The starting design is a 67-residue, three-helix minibinder modelled against a probable chorismate pyruvate-lyase from Commensalibacter.

Target sequence: MYHKKLCWADHSRWKSRLSKHEDEWLFNSESLTKRLIRLSQNQFSLKRLSEQKQKIREDECGILEVGYPSLKQVRQVVLEGQGQAWVYARSIILSKGEDCRGNLFQAIGNKPLGSILFQKDLFERSKIEITKYPREFLPIDYRHVDLWARRSVFICSSQSVLVQEVFLPDLWKHIVNKKKQVYNNHLL

Starting binder sequence: SDQEEIARALKEFMDALQRFANNPGLSKEEQNEIFKTIVELYDIMEAKGMSPKLLDGLHLLVIVVVQ

The predicted pose of the binder on its target:
Amino acid sequence: MYHKKLCWADHSRWKSRLSKHEDEWLFNSESLTKRLIRLSQNQFSLKRLSEQKQKIREDECGILEVGYPSLKQVRQVVLEGQGQAWVYARSIILSKGEDCRGNLFQAIGNKPLGSILFQKDLFERSKIEITKYPREFLPIDYRHVDLWARRSVFICSSQSVLVQEVFLPDLWKHIVNKKKQVYNNHLL
Amino acid sequence: SDQEEIARALKEFMDALQRFANNPGLSKEEQNEIFKTIVELYDIMEAKGMSPKLLDGLHLLVIVVVQ
């Protein structure tokens, strides 16, 4: 039986195959959350799907440099704008010995704010990679077509977080409709 | 001063993120108010001259906390 394996690649592999708005959204290193909040005109919310230990995929083990199979804390959320599902996010939290969320906030919350900001490179971030995310890996409510997804790893002290963001169809529809509105306004 | 405004905004920004992280039962309306506040405070800090490196750190922190 053939195993469906995600093949992630960077900008140089994909740049000639992306539309302009795909390239601008998938490879933008600015905060996706901030960009979505602005796009939503401040009608942004988070829907929590699950947070529990799960067996993670082989491609996830590879970038996190852990052996396969592996059981890790997986967080799944949907980022919603204007009441629409815009991004499905699947995050793998790798922590040495403690709950990743608790460790992060103790490291930040117990230190003076100035010492946090003066630390060299509060976070490291790996290069953004993208793939066509197989629909079989999506939660059942979003399992319709293969979708553009991006990933990167964030490293802070003893924590690593793999963040995977699948761009849902309603986001692309909203981006296209907003561009049509701008174009029509310029015709007058 | 601009430095005092940045320090105040940063404290409020961190408090807002911590409130979001510590309260998974927030309603959508409560979440939206937190996210409005986060973007507003980020824009204030940027306008008052917070360095791009520190702003990038705040962006990554939001990603880690939210996603």

All structures and binding effects described here are computed predictions, and none has been measured.

All three helices meet the target. On helix 1, the binder's Leu10, Met14, Phe20 and Ala21 rest against the target's Leu117, Ile108, Leu46 and Phe105, respectively. Helix 2 lays Phe35 and Val39 against target Ile37, while its Gln31 and Asn32 hydrogen-bond to the target backbone. It also supplies salt bridges, from Lys28 to target Glu80 and from Asp43 to target Lys34 and Arg38. Helix 3 runs past the target's Phe123, Phe154, Ser31 and Thr33, and just beyond it the binder's terminal Gln67 hydrogen-bonds to target Thr33 and Glu165.

Each variant makes one substitution in the parent, meaning the best design up to that point.

## Variant 1: F35A

With F35A in helix 2, the binder is predicted to roughly match the parent. Phe35 lies against the target's Ile37 and Phe44, and alanine keeps both contacts with only a methyl group. Packing is redistributed elsewhere: binder Ile38 now reaches target Ile37, for example, while binder Ala21 leaves target Phe105. The aromatic ring appears dispensable, perhaps because other contacts make up for it. The starting design remains the parent.

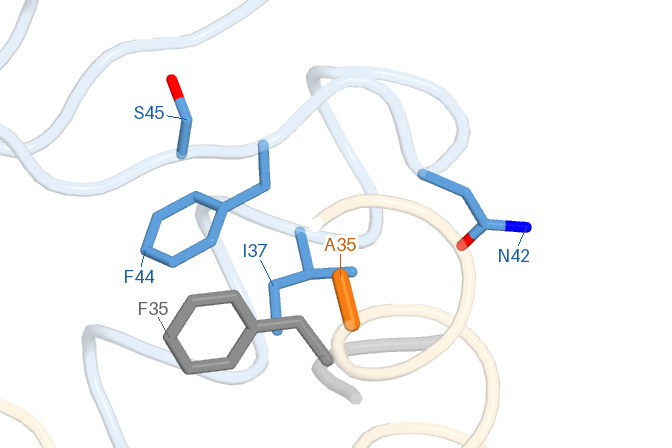
F35A beside target Ile37 and Phe44, with the old side chain in gray, the new one in orange and the target's residues in blue. These views use one predicted model apiece and draw its polar contacts as dashes; only those that persist from model to model count as bonds in the text.

## Variant 2: F35R

Swapping in F35R is expected to give a weaker binder. Where phenylalanine sits against target Ile37 and Phe44, arginine only grazes Phe44 and Leu46. Elsewhere, binder Asp56 gains a salt bridge to target Arg125, but binder Glu46 comes near the like-charged target Glu30. Since alanine is tolerated here, the likely problem is a long, charged side chain on a nonpolar patch, more than the loss of the ring. Phe35 stays.

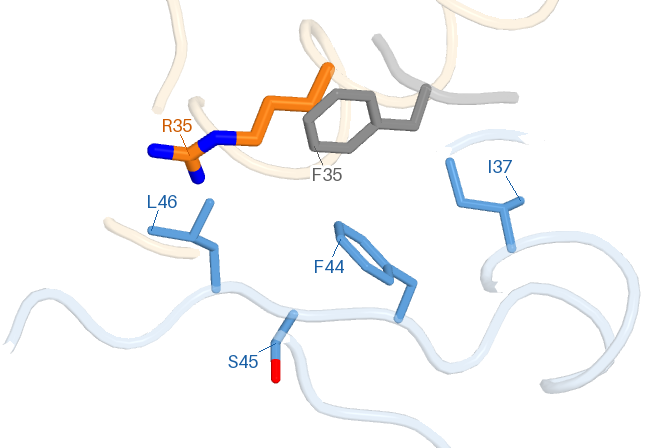
F35R with target Ile37, Phe44 and Leu46.

## Variant 3: L54I

What L54I does to predicted binding is leave it about as it is. In helix 3, Leu54 touches target Leu117, and isoleucine holds that contact while adding target Phe118. Farther along the helix, binder Leu61 loses touch with target Ile108. The two isomers offer similar hydrophobic bulk, and the position of the branch seems to matter little. The substitution is not kept.

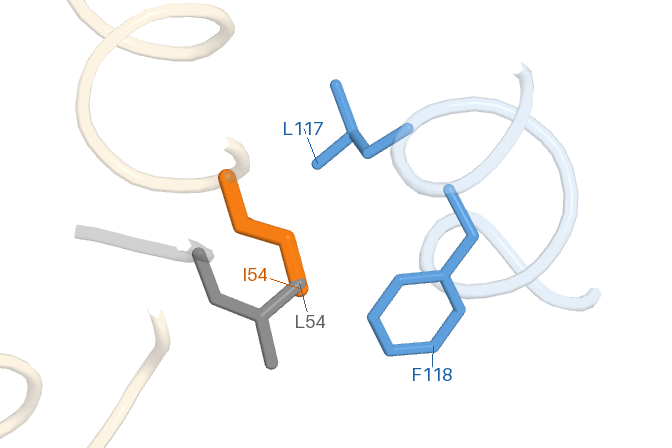
L54I with target Leu117 and Phe118.

## Variant 4: K53I

The K53I variant stands about level with the parent in predicted binding. Lys53, on helix 3, only brushes the target's Lys120 and Asp121, whereas isoleucine settles against its Phe123 and Arg125. The whole binder also shifts, gaining contacts on helices 1 and 2 but losing others, including those of Leu54 with target Leu117 and Ile63 with target Phe154. The gains and losses may simply cancel, and the parent is unchanged.

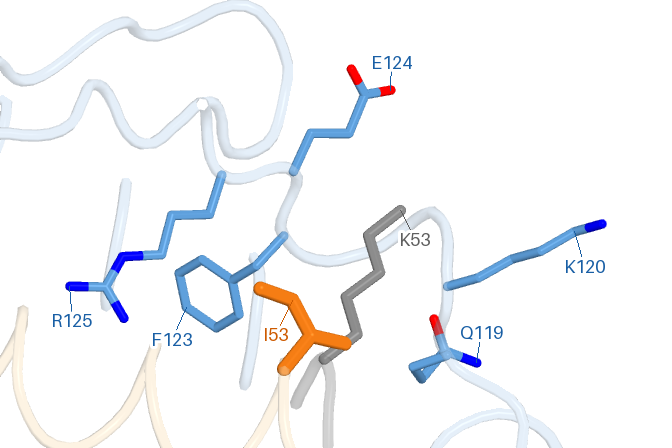
K53I, with the old binder overlaid on the new pose, near target Lys120, Phe123 and Arg125.

## Variant 5: D43S

Introducing D43S in helix 2 leaves the design a weaker predicted binder. Asp43 forms salt bridges with the target's Lys34 and Arg38, while serine manages only a hydrogen bond to Arg38. A short, neutral hydroxyl cannot balance these basic side chains as a carboxylate does, so the lost charge pairing is the probable cause. Asp43 is retained.

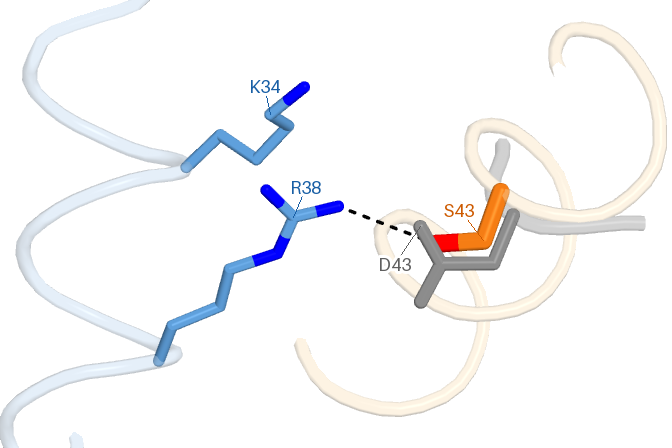
D43S with target Lys34 and Arg38.

## Variant 6: H59R

The computed effect of H59R is to leave binding much the same. His59, on helix 3, leans on target Ser31. Arginine does likewise and adds a hydrogen bond to the backbone of target Ser29, and some new contacts appear elsewhere. The contacts do not explain why these additions bring no benefit. The substitution is not carried forward.

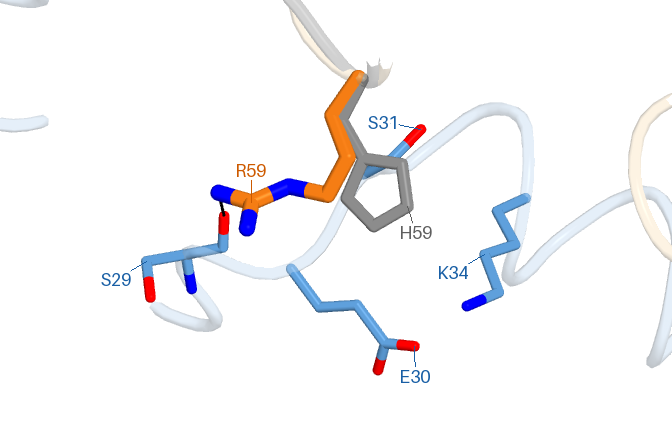
H59R with target Ser29, Glu30, Ser31 and Lys34.

## Variant 7: L60N

With L60N in helix 3, the binder is predicted to outperform the parent by a wide margin. Leu60 nestles against the target's Phe123 and Phe154. Asparagine preserves both contacts and adds a hydrogen bond to the backbone of Phe123. Binder His59 also gains contact with target Glu30, and binder Gln67 now presses against target Glu165.

Asparagine is close to leucine in shape but ends in an amide, so it can occupy a similar space while pairing with a backbone group that leucine cannot satisfy. That directional bond plausibly fixes helix 3 against the target loop. The variant becomes the parent.

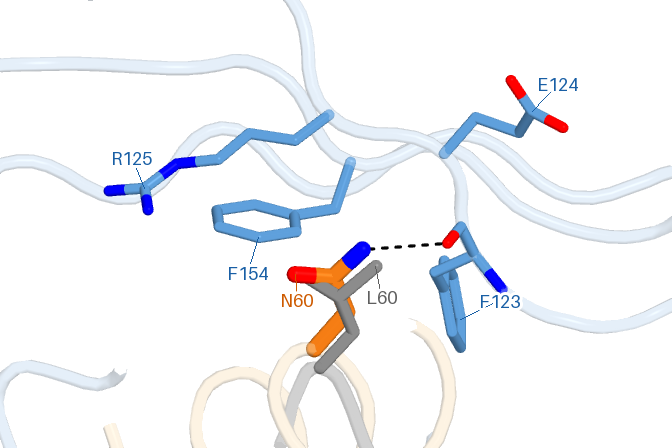
L60N with target Phe123, Glu124, Arg125 and Phe154.

## Variant 8: I63D

Swapping in I63D, one turn farther along helix 3, is expected to make a stronger binder. In the parent, Ile63 touches the target's Ser31, Phe154 and Val163. Aspartate gives up the hydrophobic partners and instead hydrogen-bonds to the side chains of target Ser31 and Thr33 and to the backbone of Leu32 and Thr33.

These residues lie at the start of a target helix, where free backbone NH groups typically welcome a carboxylate, so Asp63 probably acts as a helix cap. This apparently outweighs both its closeness to the like-charged target Glu165 and the loss of the salt bridge between binder Asp43 and target Lys34. I63D joins L60N in the parent.

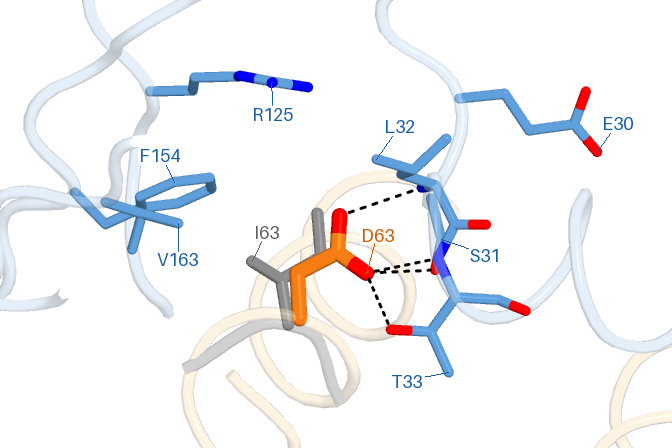
I63D with target Ser31, Leu32, Thr33, Phe154 and Val163.

## Variant 9: D43E

What D43E does to modelled binding is leave it essentially unchanged. Asp43 now pairs only with target Arg38, and glutamate makes the same salt bridge, although binder Val39 loses its contact with that arginine. Taken with the serine result, this suggests that the negative charge matters more than the exact length of the side chain. The parent keeps aspartate.

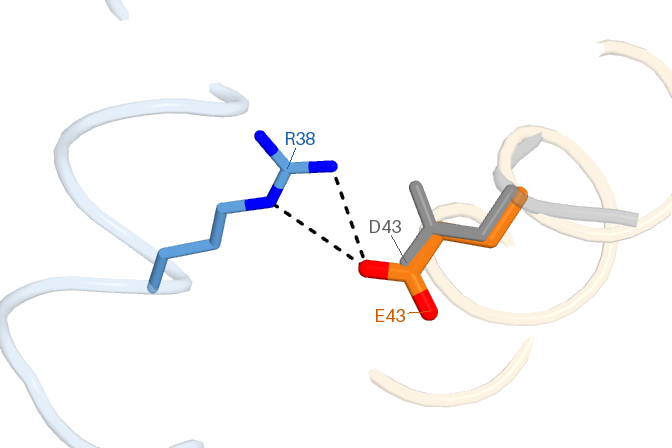
D43E with target Arg38.

## Variant 10: Q67W

The variant carrying Q67W at the binder's C-terminus is predicted to underperform the parent. Gln67 fits among the target's Leu79, Ala89 and Val163, hydrogen-bonds to Thr33 and Glu165, and makes backbone hydrogen bonds with target Arg75 and Ser91. Tryptophan keeps most of this and also reaches the target's Leu32, Leu36, Val77 and Val87, but the bond to Arg75 disappears.

The broader hydrophobic contact does not pay off. The large ring may crowd the site or displace the end of the chain, though the contacts alone do not settle the cause. Gln67 stays.

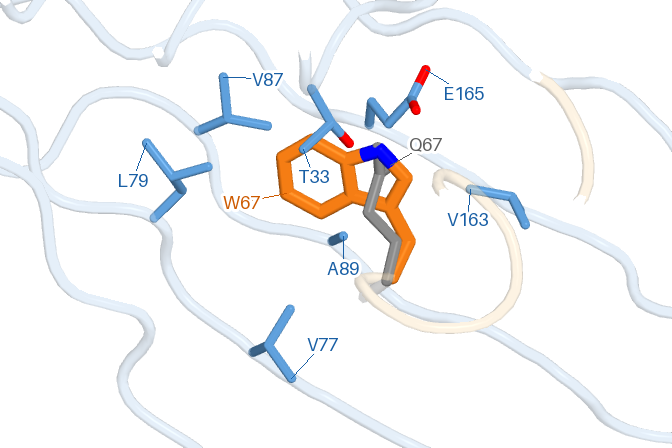
Q67W with target Thr33, Val77, Leu79, Val87, Ala89, Val163 and Glu165.

## Variant 11: D43I

Putting in D43I leaves a binder with weaker predicted affinity. The salt bridge to target Arg38 is gone, and isoleucine finds no lasting contact with the target in its place. Binder Val39 also loses target Arg38, and binder His59 loses target Glu30. Both neutral replacements at position 43 fall behind while glutamate holds level, which points to a preference for an acid. The substitution is dropped.

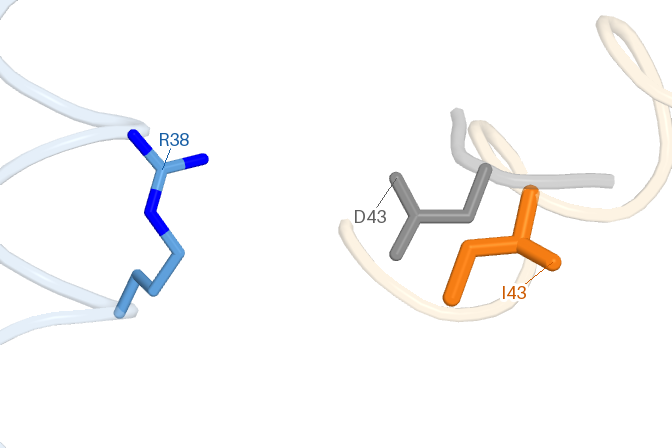
D43I with target Arg38.

## Variant 12: L54Y

The predicted effect of L54Y is to leave binding about where it is. In the current parent, Leu54 only skims the target's Leu117 and Leu122. The larger tyrosine makes fuller contact with both and extends to target Ile116. The contacts do not show why the extra packing goes unrewarded, though this patch may simply contribute little. Leu54 is retained.

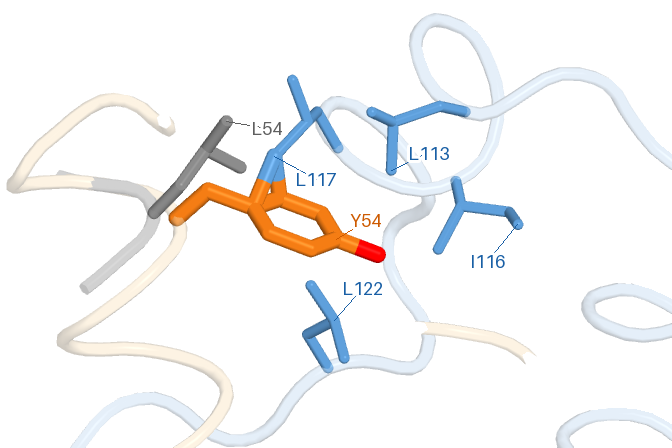
L54Y with target Ile116, Leu117 and Leu122.

## Variant 13: L54I with Asn60 and Asp63

L54I, now made in the parent carrying L60N and I63D, roughly matches that parent in computed binding. Isoleucine rests on the target's Leu117 and Gln119, replacing leucine's glancing contacts with Leu117 and Leu122. Leucine, isoleucine and tyrosine all perform alike, so position 54 appears tolerant of different hydrophobic shapes. The parent stays as it is.

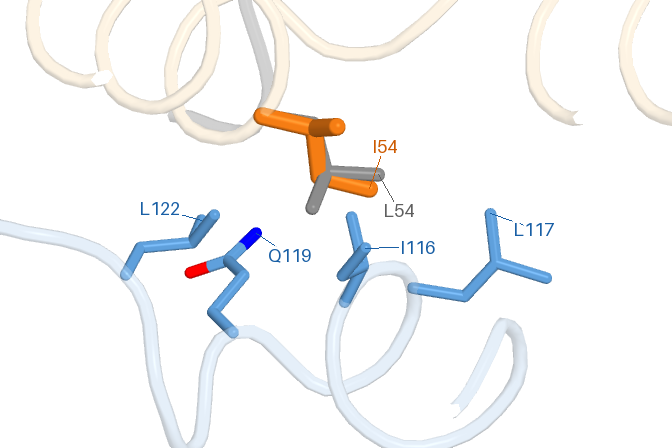
L54I with target Leu117, Gln119 and Leu122.

## Variant 14: L61M

Swapping in L61M on helix 3 is expected to give an about equally good binder. Leu61 lies against the target's Ile108 and Phe123, whereas methionine makes only light contact with its Leu122 and Phe123. The looser fit has no evident cost, which suggests that the interface depends little on leucine's exact packing here. The substitution is not adopted.

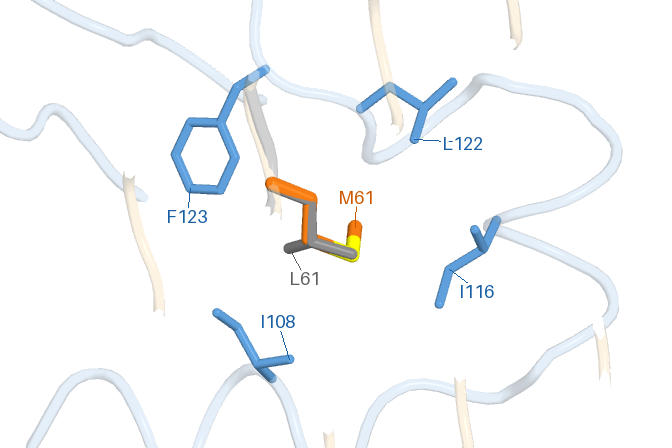
L61M with target Ile108, Leu122 and Phe123.

## Variant 15: H59E

What H59E does to predicted binding is strengthen it. His59 touches the target's Glu30 and Ser31. Glutamate stays against Ser31, hydrogen-bonds to its backbone and forms a salt bridge with target Lys34.

That lysine loses its pairing with binder Asp43 when I63D enters, and Glu59 gives it an acidic partner again. Arginine at position 59 also makes a backbone hydrogen bond, yet brings no gain, so the salt bridge is the likelier source of the benefit, although the two variants have different parents. H59E is carried forward.

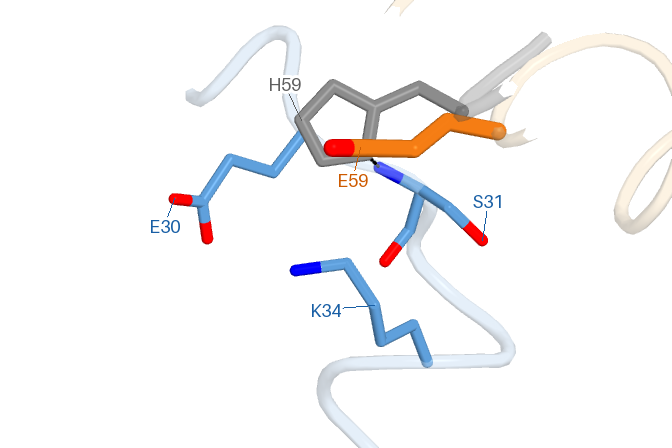
H59E with target Glu30, Ser31 and Lys34.

## Variant 16: N32H

With N32H in helix 2, the binder is predicted to stand about even with the parent. Asn32 hydrogen-bonds to the backbone of target Asn42 and Phe44, and histidine trades those bonds for packing against target Gln43 and Phe44. Among other changes, binder Pro24 gains a backbone hydrogen bond with target Arg48, while binder Val64 loses target Val161. The new contacts seem to offset the lost ones, and Asn32 stays.

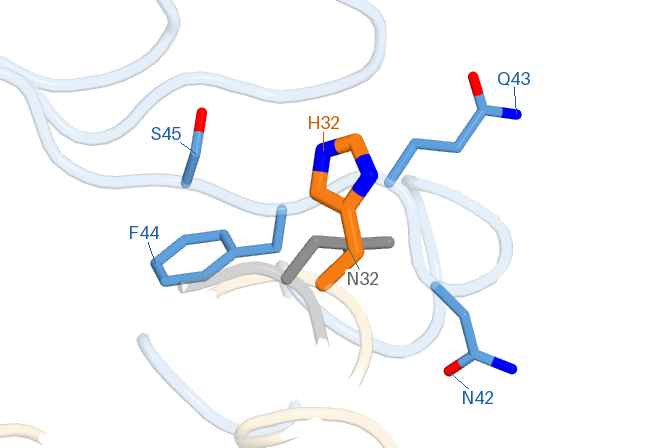
N32H with target Asn42, Gln43 and Phe44.

## The best design and what the target favors

The best design combines H59E, L60N and I63D, all on helix 3. It is predicted to bind far better than the starting design, and its interface is modelled with confidence.

Final binder sequence: SDQEEIARALKEFMDALQRFANNPGLSKEEQNEIFKTIVELYDIMEAKGMSPKLLDGLENLVDVVVQ

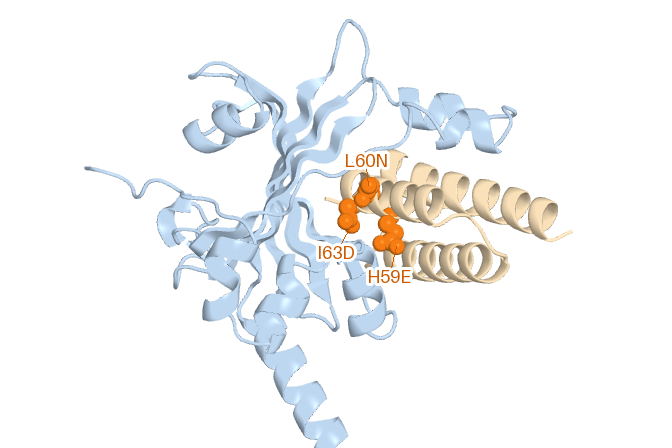
The whole final complex, with the target in pale blue, the binder in pale orange and the side chains from H59E, L60N and I63D as orange spheres.

The predictions favor well-placed polar groups on helix 3, set within a largely hydrophobic interface. The largest single gain comes from asparagine at binder position 60, which bonds to the backbone of target Phe123 while staying against Phe123 and Phe154. Aspartate suits position 63, facing the start of the target helix at Leu32 and Thr33, and glutamate suits position 59, within reach of target Ser31 and Lys34.

Elsewhere, the predictions favor an acid of either length at binder position 43, opposite target Arg38, and a nonpolar side chain, small or large, at position 35 against target Ile37 and Phe44. Glutamine is worth keeping at position 67, with its network of hydrogen bonds. The substitutions tried at binder positions 32, 53, 54 and 61 make little predicted difference, and added packing alone is a poor guide to improvement. The changes to avoid are arginine at 35, a neutral residue at 43 and tryptophan at 67.